A lysine on an exposed helix of the C-terminal region of Chryseobacterium TonB offers a binder two kinds of chemistry: a hydrocarbon stem to pack against and a charged tip to pair with. Nearby, phenylalanines line a hydrophobic groove between that helix and a β-strand.

The target sequence is MKKLFVIIILMGFGKVFSQETVSFKQENINTDDKIYTEADKIPEYPGGMIVFQKSFSQAFNKNNISETGDLSTEAQFVVSKEGFITEVKTLGYSRSLNQEVERAIKAVKEKWVPAEIKGKPINFRFRLPVKMNIP

The starting minibinder, of 65 residues, is DDYVDKLFEKYKDYFEKMYDVFKKDGVIDMSKDEFKKKFKQALKDMPPSYPFPLLYFNLDLLLNN

Predicted starting complex, target first:
């Protein structure tokens, strides 16, 4: 018990050092809630943006689309400074396409590398035009 | 024609990576030459003001075999 207490004190000293390190990391955390459309580094999906496109295409189920003809929308989504998709919205006239695009984007859940300005992570909005023809 | 070929050369590395990733994971089931024709058509249809990655928006290209 007493020897374990000495070990705990040494680990407690390491915890104080770790707390100081955590405080420095917390001081580097950007608290700005602004959403940017330009950055020094844009967000990157694990494996690259082509892997994001593939994952979206795999999640997308065209059988959920109830309209026919040439359909289009613009998806907008935010990659947060923490690396997660937060705001997903669609600007199109097809409700079923909008709903399916939003669902498929939300289904792609890997953690992103967030955008940066001057080495600090920021919230970043993507705009993704979507078009398809339903016979 | 010459314009689309110049655009294709600009995006050739993207095309190569996209084909490899999508073919390997079974998202597309077509030859590279057939996918190249569809990719060139998507470039031809791309509005000049759209930023990368615009080719995702043409799901008919990417989901139809």

Every structure here is computed, and every binding outcome is inferred from those structures without measurement.

The lysine is target K54, which meets binder F22 and V27 and forms a salt bridge with binder D25. The binder's first helix also covers target I50, while its short strand pairs with the backbone of target P129 and K131. Each mutant carries replacements in the template, meaning the best binder so far.

For V27L, Y56R and L59Q together, the predicted call is worse binding. In the template, L59 sits among target F56, F60, V130 and M132, V27 rests on target K54 and Q58, and Y56 only grazes the surface. The mutant cannot be placed reliably. A polar amide in the hydrophobic groove is a plausible cause, although the replacements are not tested separately.

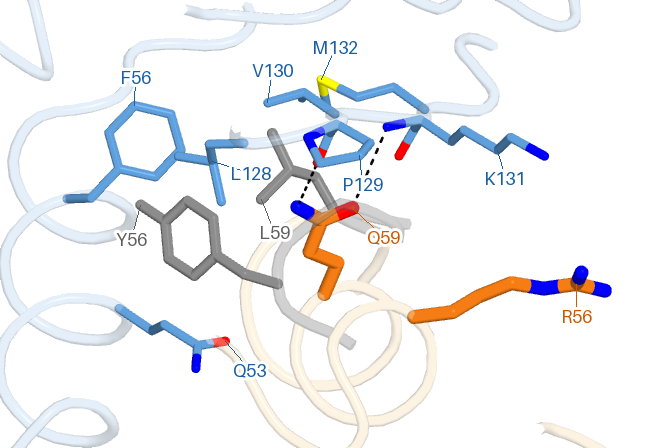
L59Q and Y56R are shown near target F56, P129, V130 and M132, with old side chains gray, new ones orange and target residues blue. These views use one predicted model apiece and draw its polar contacts as dashes; the discussion ignores those that don't recur across predictions.

Against the template, Y14N, K17E and M18L are predicted to leave binding about the same. All three positions give up target I50, and the hydrogen bond from Y14 to target Q53 disappears. The binder shifts, however, and its L55 backbone and N58 now bond to that glutamine, which may compensate. The template is retained.

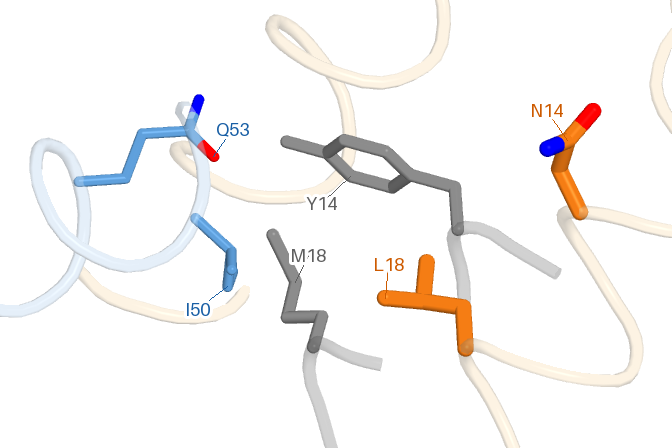
Y14N and M18L are shown with target I50 and Q53.

With K17H, F22R and L63V, predicted affinity is far lower than the template's. Binder F22 originally spans target I50, Q53 and K54, K17 touches target I50, and L63 lies against target S57 and F60. No dependable pose emerges. Arginine may be unwelcome beside the target lysine, and valine may lack the reach of leucine.

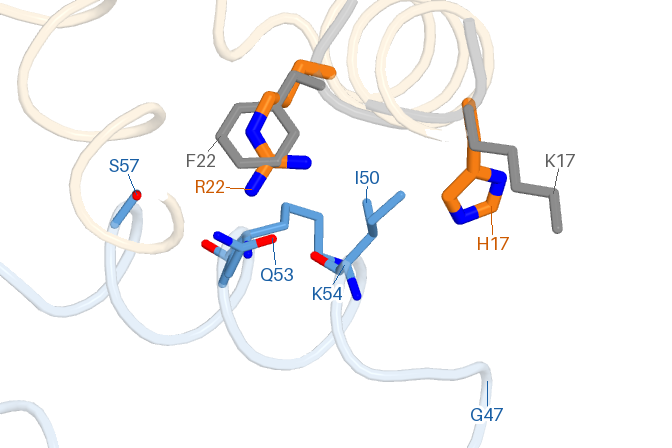
F22R and K17H, laid onto the earlier pose, appear beside target I50, Q53 and K54.

What L55V, D60E and L63V do to modelled binding is weaken it. Binder D60 packs against target M132 and N133 and hydrogen-bonds to the latter's backbone, whereas binder L55 makes little contact. The mutant's placement is uncertain, but lengthening the acid could misalign that bond, and shortening L63 could uncover target F60.

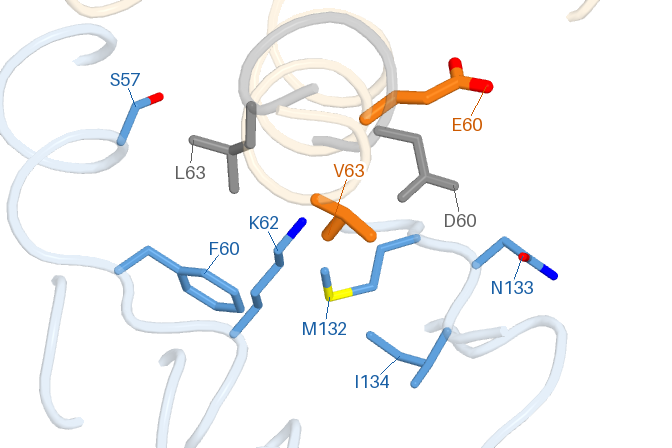
L63V and D60E are overlaid on the earlier pose near target S57, F60, M132 and N133.

The computed binding call for Y14H, V21W and L55Q is a loss. Template Y14 and V21 both lean on target I50, and Y14 also bonds to target Q53. A bulky tryptophan may crowd this meeting of helices, though there is no trustworthy model of the complex to confirm it.

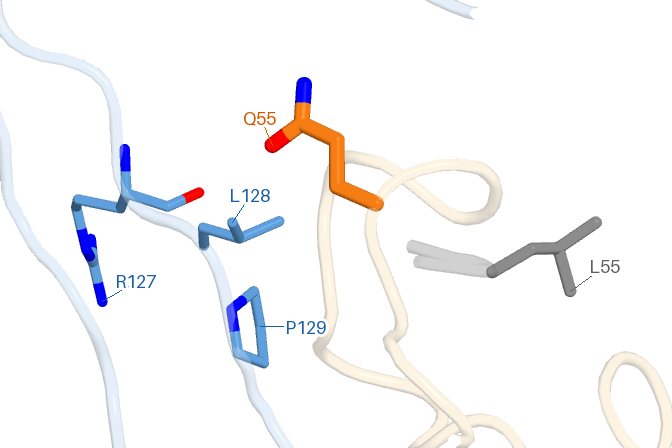
L55Q, placed on the earlier pose, is drawn with target R127, L128 and P129.

Introduced into the template, V21I, N58D, D60F and L63N produce a large predicted loss in binding, with no settled pose. Binder V21 had touched target I50, and N58 had only brushed target K131. The other replacements are likelier suspects: phenylalanine cannot make aspartate's hydrogen bond to target N133, and asparagine is a poor partner for the ring of target F60.

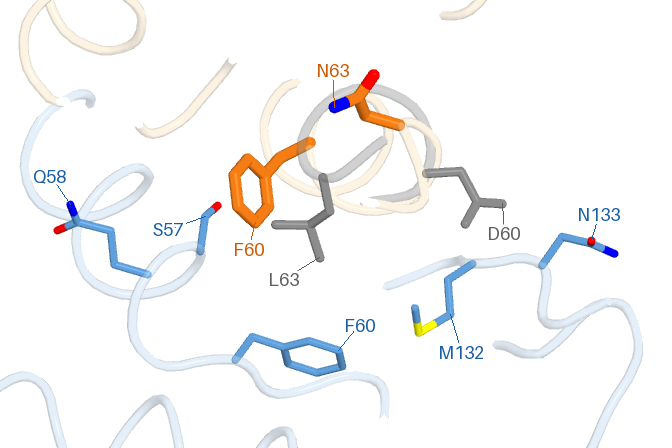
D60F and L63N are laid onto the earlier pose beside target S57, F60, M132 and N133.

For Y14I, K17E and F57L, the predicted call is better binding. Binder L57 keeps the backbone bonds to target P129 and K131, but where phenylalanine packed only against target V130, leucine also reaches target Q53, F56 and L128. Binder E17 still touches target I50, while I14 hardly does. Elsewhere, binder L54 gains target M49 and I50, and binder Y56 gains a backbone hydrogen bond to target Q53. Leucine may fit the groove better than a rigid ring, but credit belongs to the set, and all three replacements enter the template.

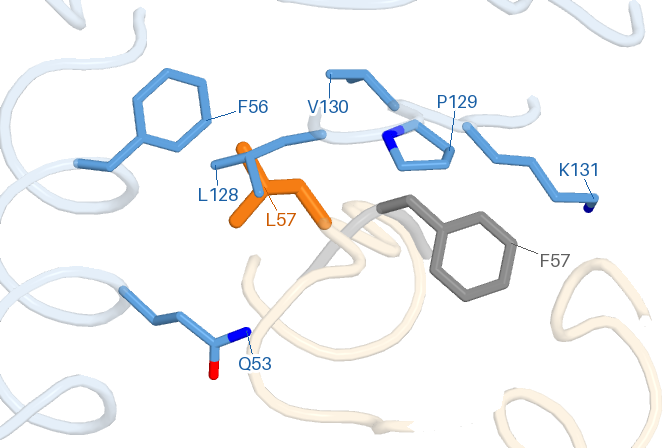
F57L is shown among target Q53, F56, L128 and V130.

Against this template, F52S is predicted to make a better binder, and it is carried forward. Neither side chain steadily touches the target, so the effect appears indirect. Binder L55 gains target I42, and binder N58 packs against target K131 while binder D45 ceases to. A small polar residue may let the loop ahead of the strand settle differently.

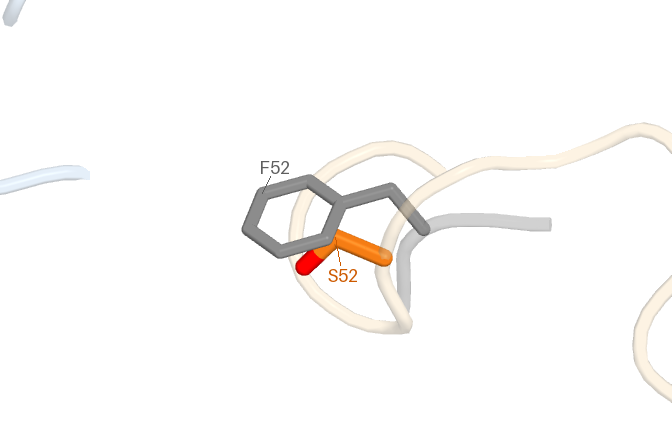
F52S is shown with no target residue close enough to draw.

With Q41K, predicted affinity is similar to the template's. This position on the binder's second helix has no lasting target contact as either residue. A backbone hydrogen bond from binder L62 to target S57 appears and the contact with target I42 lapses. The replacement is not kept.

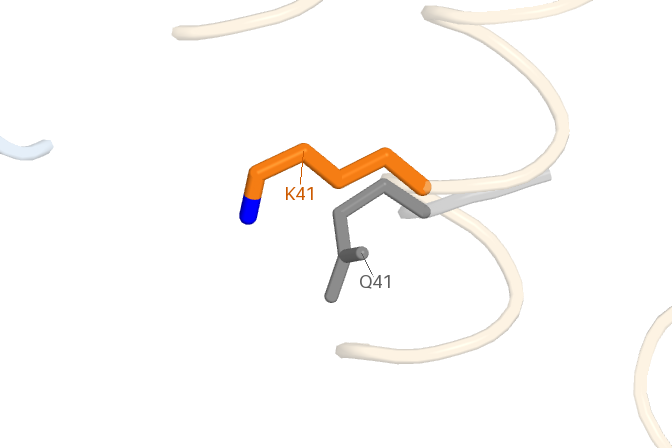
Q41K appears without any target residue in drawing range.

What E17L does to computed binding is weaken it greatly. Binder E17 lies against target I50, so leucine might seem a natural partner, yet the mutant has no reliable pose. The contacts do not explain this; possibly the position needs a polar tip facing solvent.

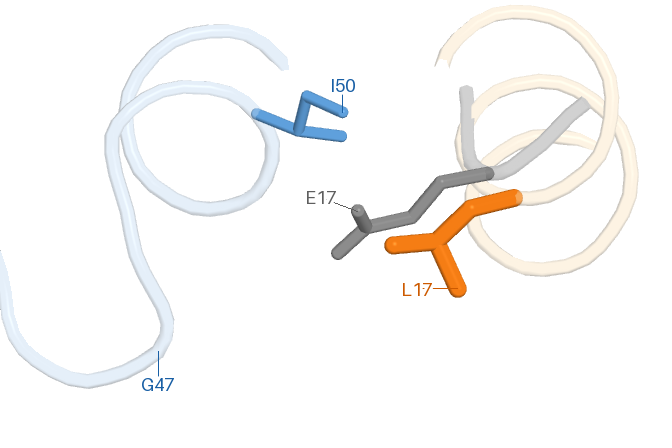
E17L is overlaid on the earlier pose near target G47 and I50.

The predicted binding call for F22S, L62S and L63R is a large loss. In the template, F22 covers target I50, Q53 and K54, L62 meets target Q53, and L63 meets target S57 and F60. Two small serines and a charged arginine probably strip much of the nonpolar cover from the target helix, and the mutant finds no convincing position.

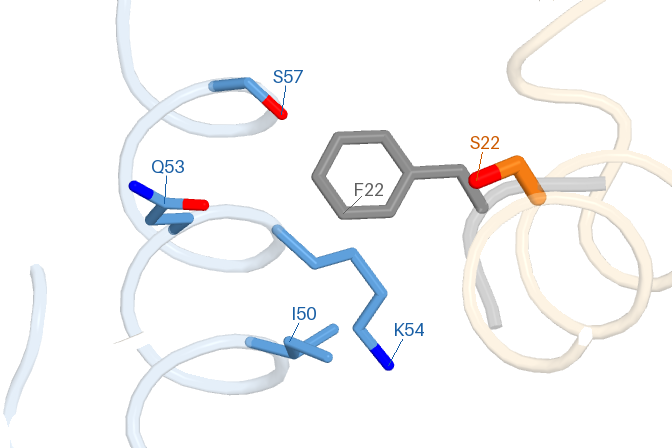
F22S, laid onto the earlier pose, is shown with target I50, Q53, K54 and S57.

Introduced into the template, D29T, K44R, P51R and L55Q produce a predicted gain in binding, and all four are kept. The first three have no steady target contact before or after. Binder L55 had packed against target I42 and L128, whereas Q55 only skims target L128 and P129. Binder N64 gains a hydrogen bond to target K62, but binder F22 loses target I50 and Q53, and binder D45 loses a salt bridge to target K131. These contacts do not readily account for the gain.

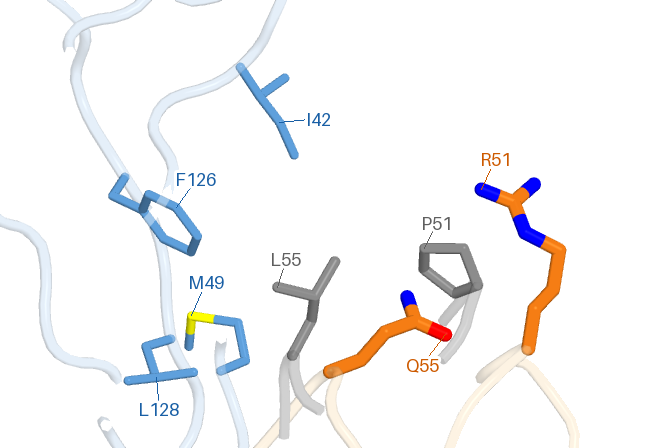
L55Q and P51R are shown with target I42, M49, F126 and L128.

For M18F, V27T, N58H and L63Y, the predicted call is far worse binding. Binder F18 adds target Q53 to its contact with target I50, but the other positions withdraw. T27 loses valine's hold on target K54 and Q58, H58 makes no steady contact, and Y63 leaves target S57 and F60. Lost aliphatic packing along the target helix plausibly outweighs what the new phenylalanine supplies.

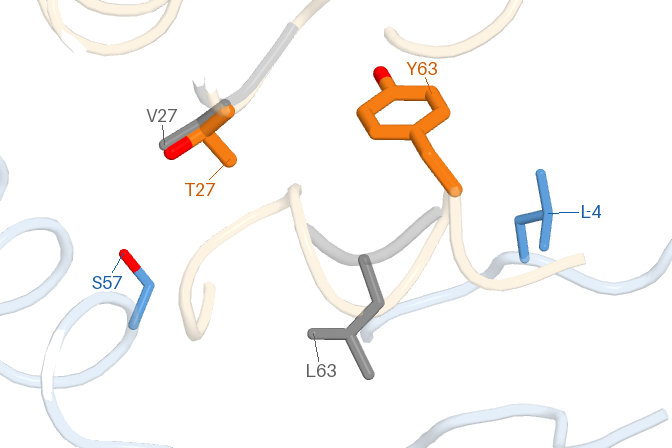
L63Y and V27T appear with target L4 and S57, the old binder laid onto the new pose.

Against the template, I14M, V21L, V27K and D60Q are predicted to leave a much poorer binder, which cannot be docked with confidence. Binder I14 is marginal to the interface, but V21 and V27 both flank target K54. A lysine at 27 could repel that residue, while glutamine at 60 alters the length and charge of the group bonded to target N133.

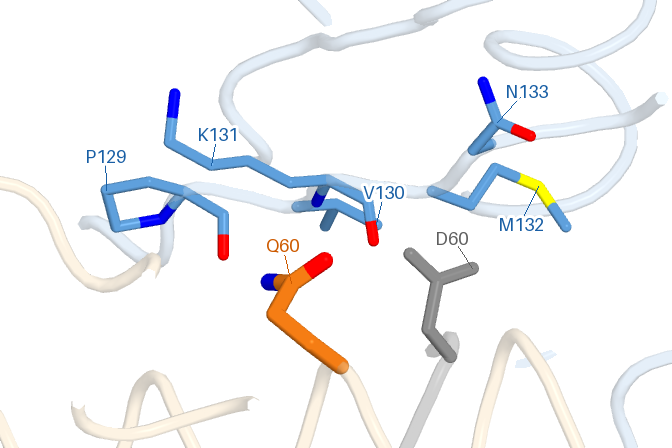
D60Q is placed on the earlier pose beside target K131, M132 and N133.

With E17Q, Y50R, Q55D and L59Y, computed affinity is far lower, and the pose shifts. Binder Q17 retains target I50, while R50 and D55 merely graze target R127. Binder Y59 touches target Q53 and F56 but loses leucine's packing with target F60, V130 and M132, along with the backbone bond to target K131. Tyrosine may be too large to occupy the groove with the strands fully paired.

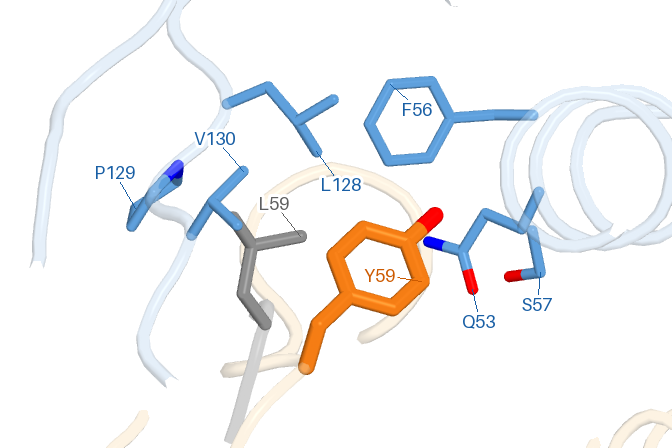
L59Y is drawn with target Q53, F56 and V130, the old binder laid onto the new pose.

What D60L does to predicted binding is weaken it sharply, leaving no credible pose. Here position 60 changes alone. Leucine resembles aspartate in shape, but its side chain cannot hydrogen-bond to the backbone of target N133. The losses in mutants carrying glutamate, phenylalanine or glutamine are also consistent with a need for a short carboxylate here.

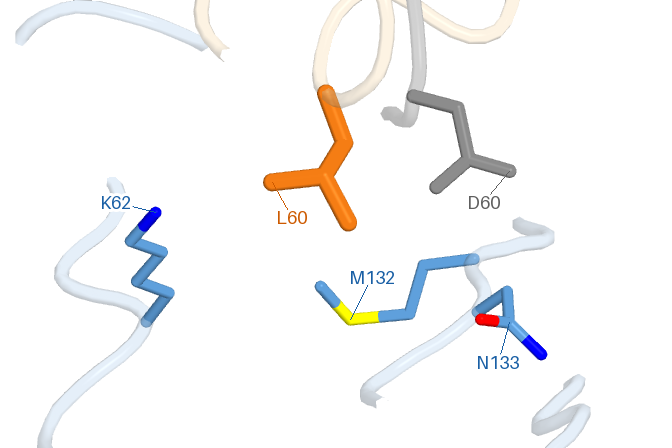
D60L is overlaid on the earlier pose near target K62, M132 and N133.

The predicted binding call for K6R is essentially no change, so the template stands. The replacement conserves charge at a position with no steady target contact. Binder F22 regains target Q53, while binder N64 loses its bond to target K62.

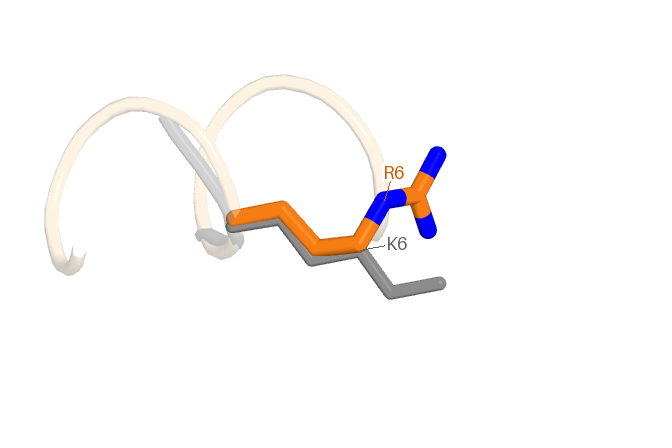
K6R is shown with the old binder laid onto the new pose and no target residue near enough to draw.

The best design overall therefore carries Y14I, K17E, D29T, K44R, P51R, F52S, L55Q and F57L. It is predicted to bind far better than the starting design, with a confidently modelled interface.

Its sequence is DDYVDKLFEKYKDIFEEMYDVFKKDGVITMSKDEFKKKFKQALRDMPPSYRSPLQYLNLDLLLNN

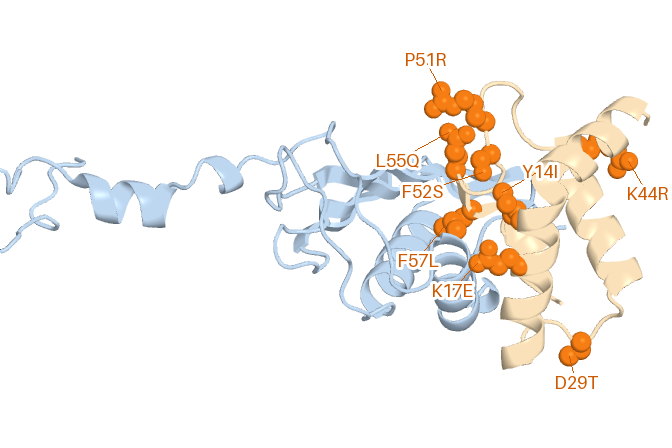
The final complex shows the target in pale blue and the binder in pale orange, with side chains that differ from the start as orange spheres.

The predictions favor a binder that pairs its backbone with target P129 and K131 and fills the adjoining groove with leucines at binder positions 57 and 59. Beyond these, they favor aspartate at 60 for the backbone of target N133 and leucine at 63 against target F60. Around target K54, the preferred arrangement is nonpolar binder V21, F22 and V27 with acidic D25, while binder E17 lies beside target I50. Away from direct contact, serine is favored over phenylalanine at binder position 52.

The clearest choices to avoid are leucines at binder positions 17 and 60, each tested alone. Combined replacements argue, less directly, against polar or bulky residues at 59, shorter or polar ones at 63, and positive charges beside target K54.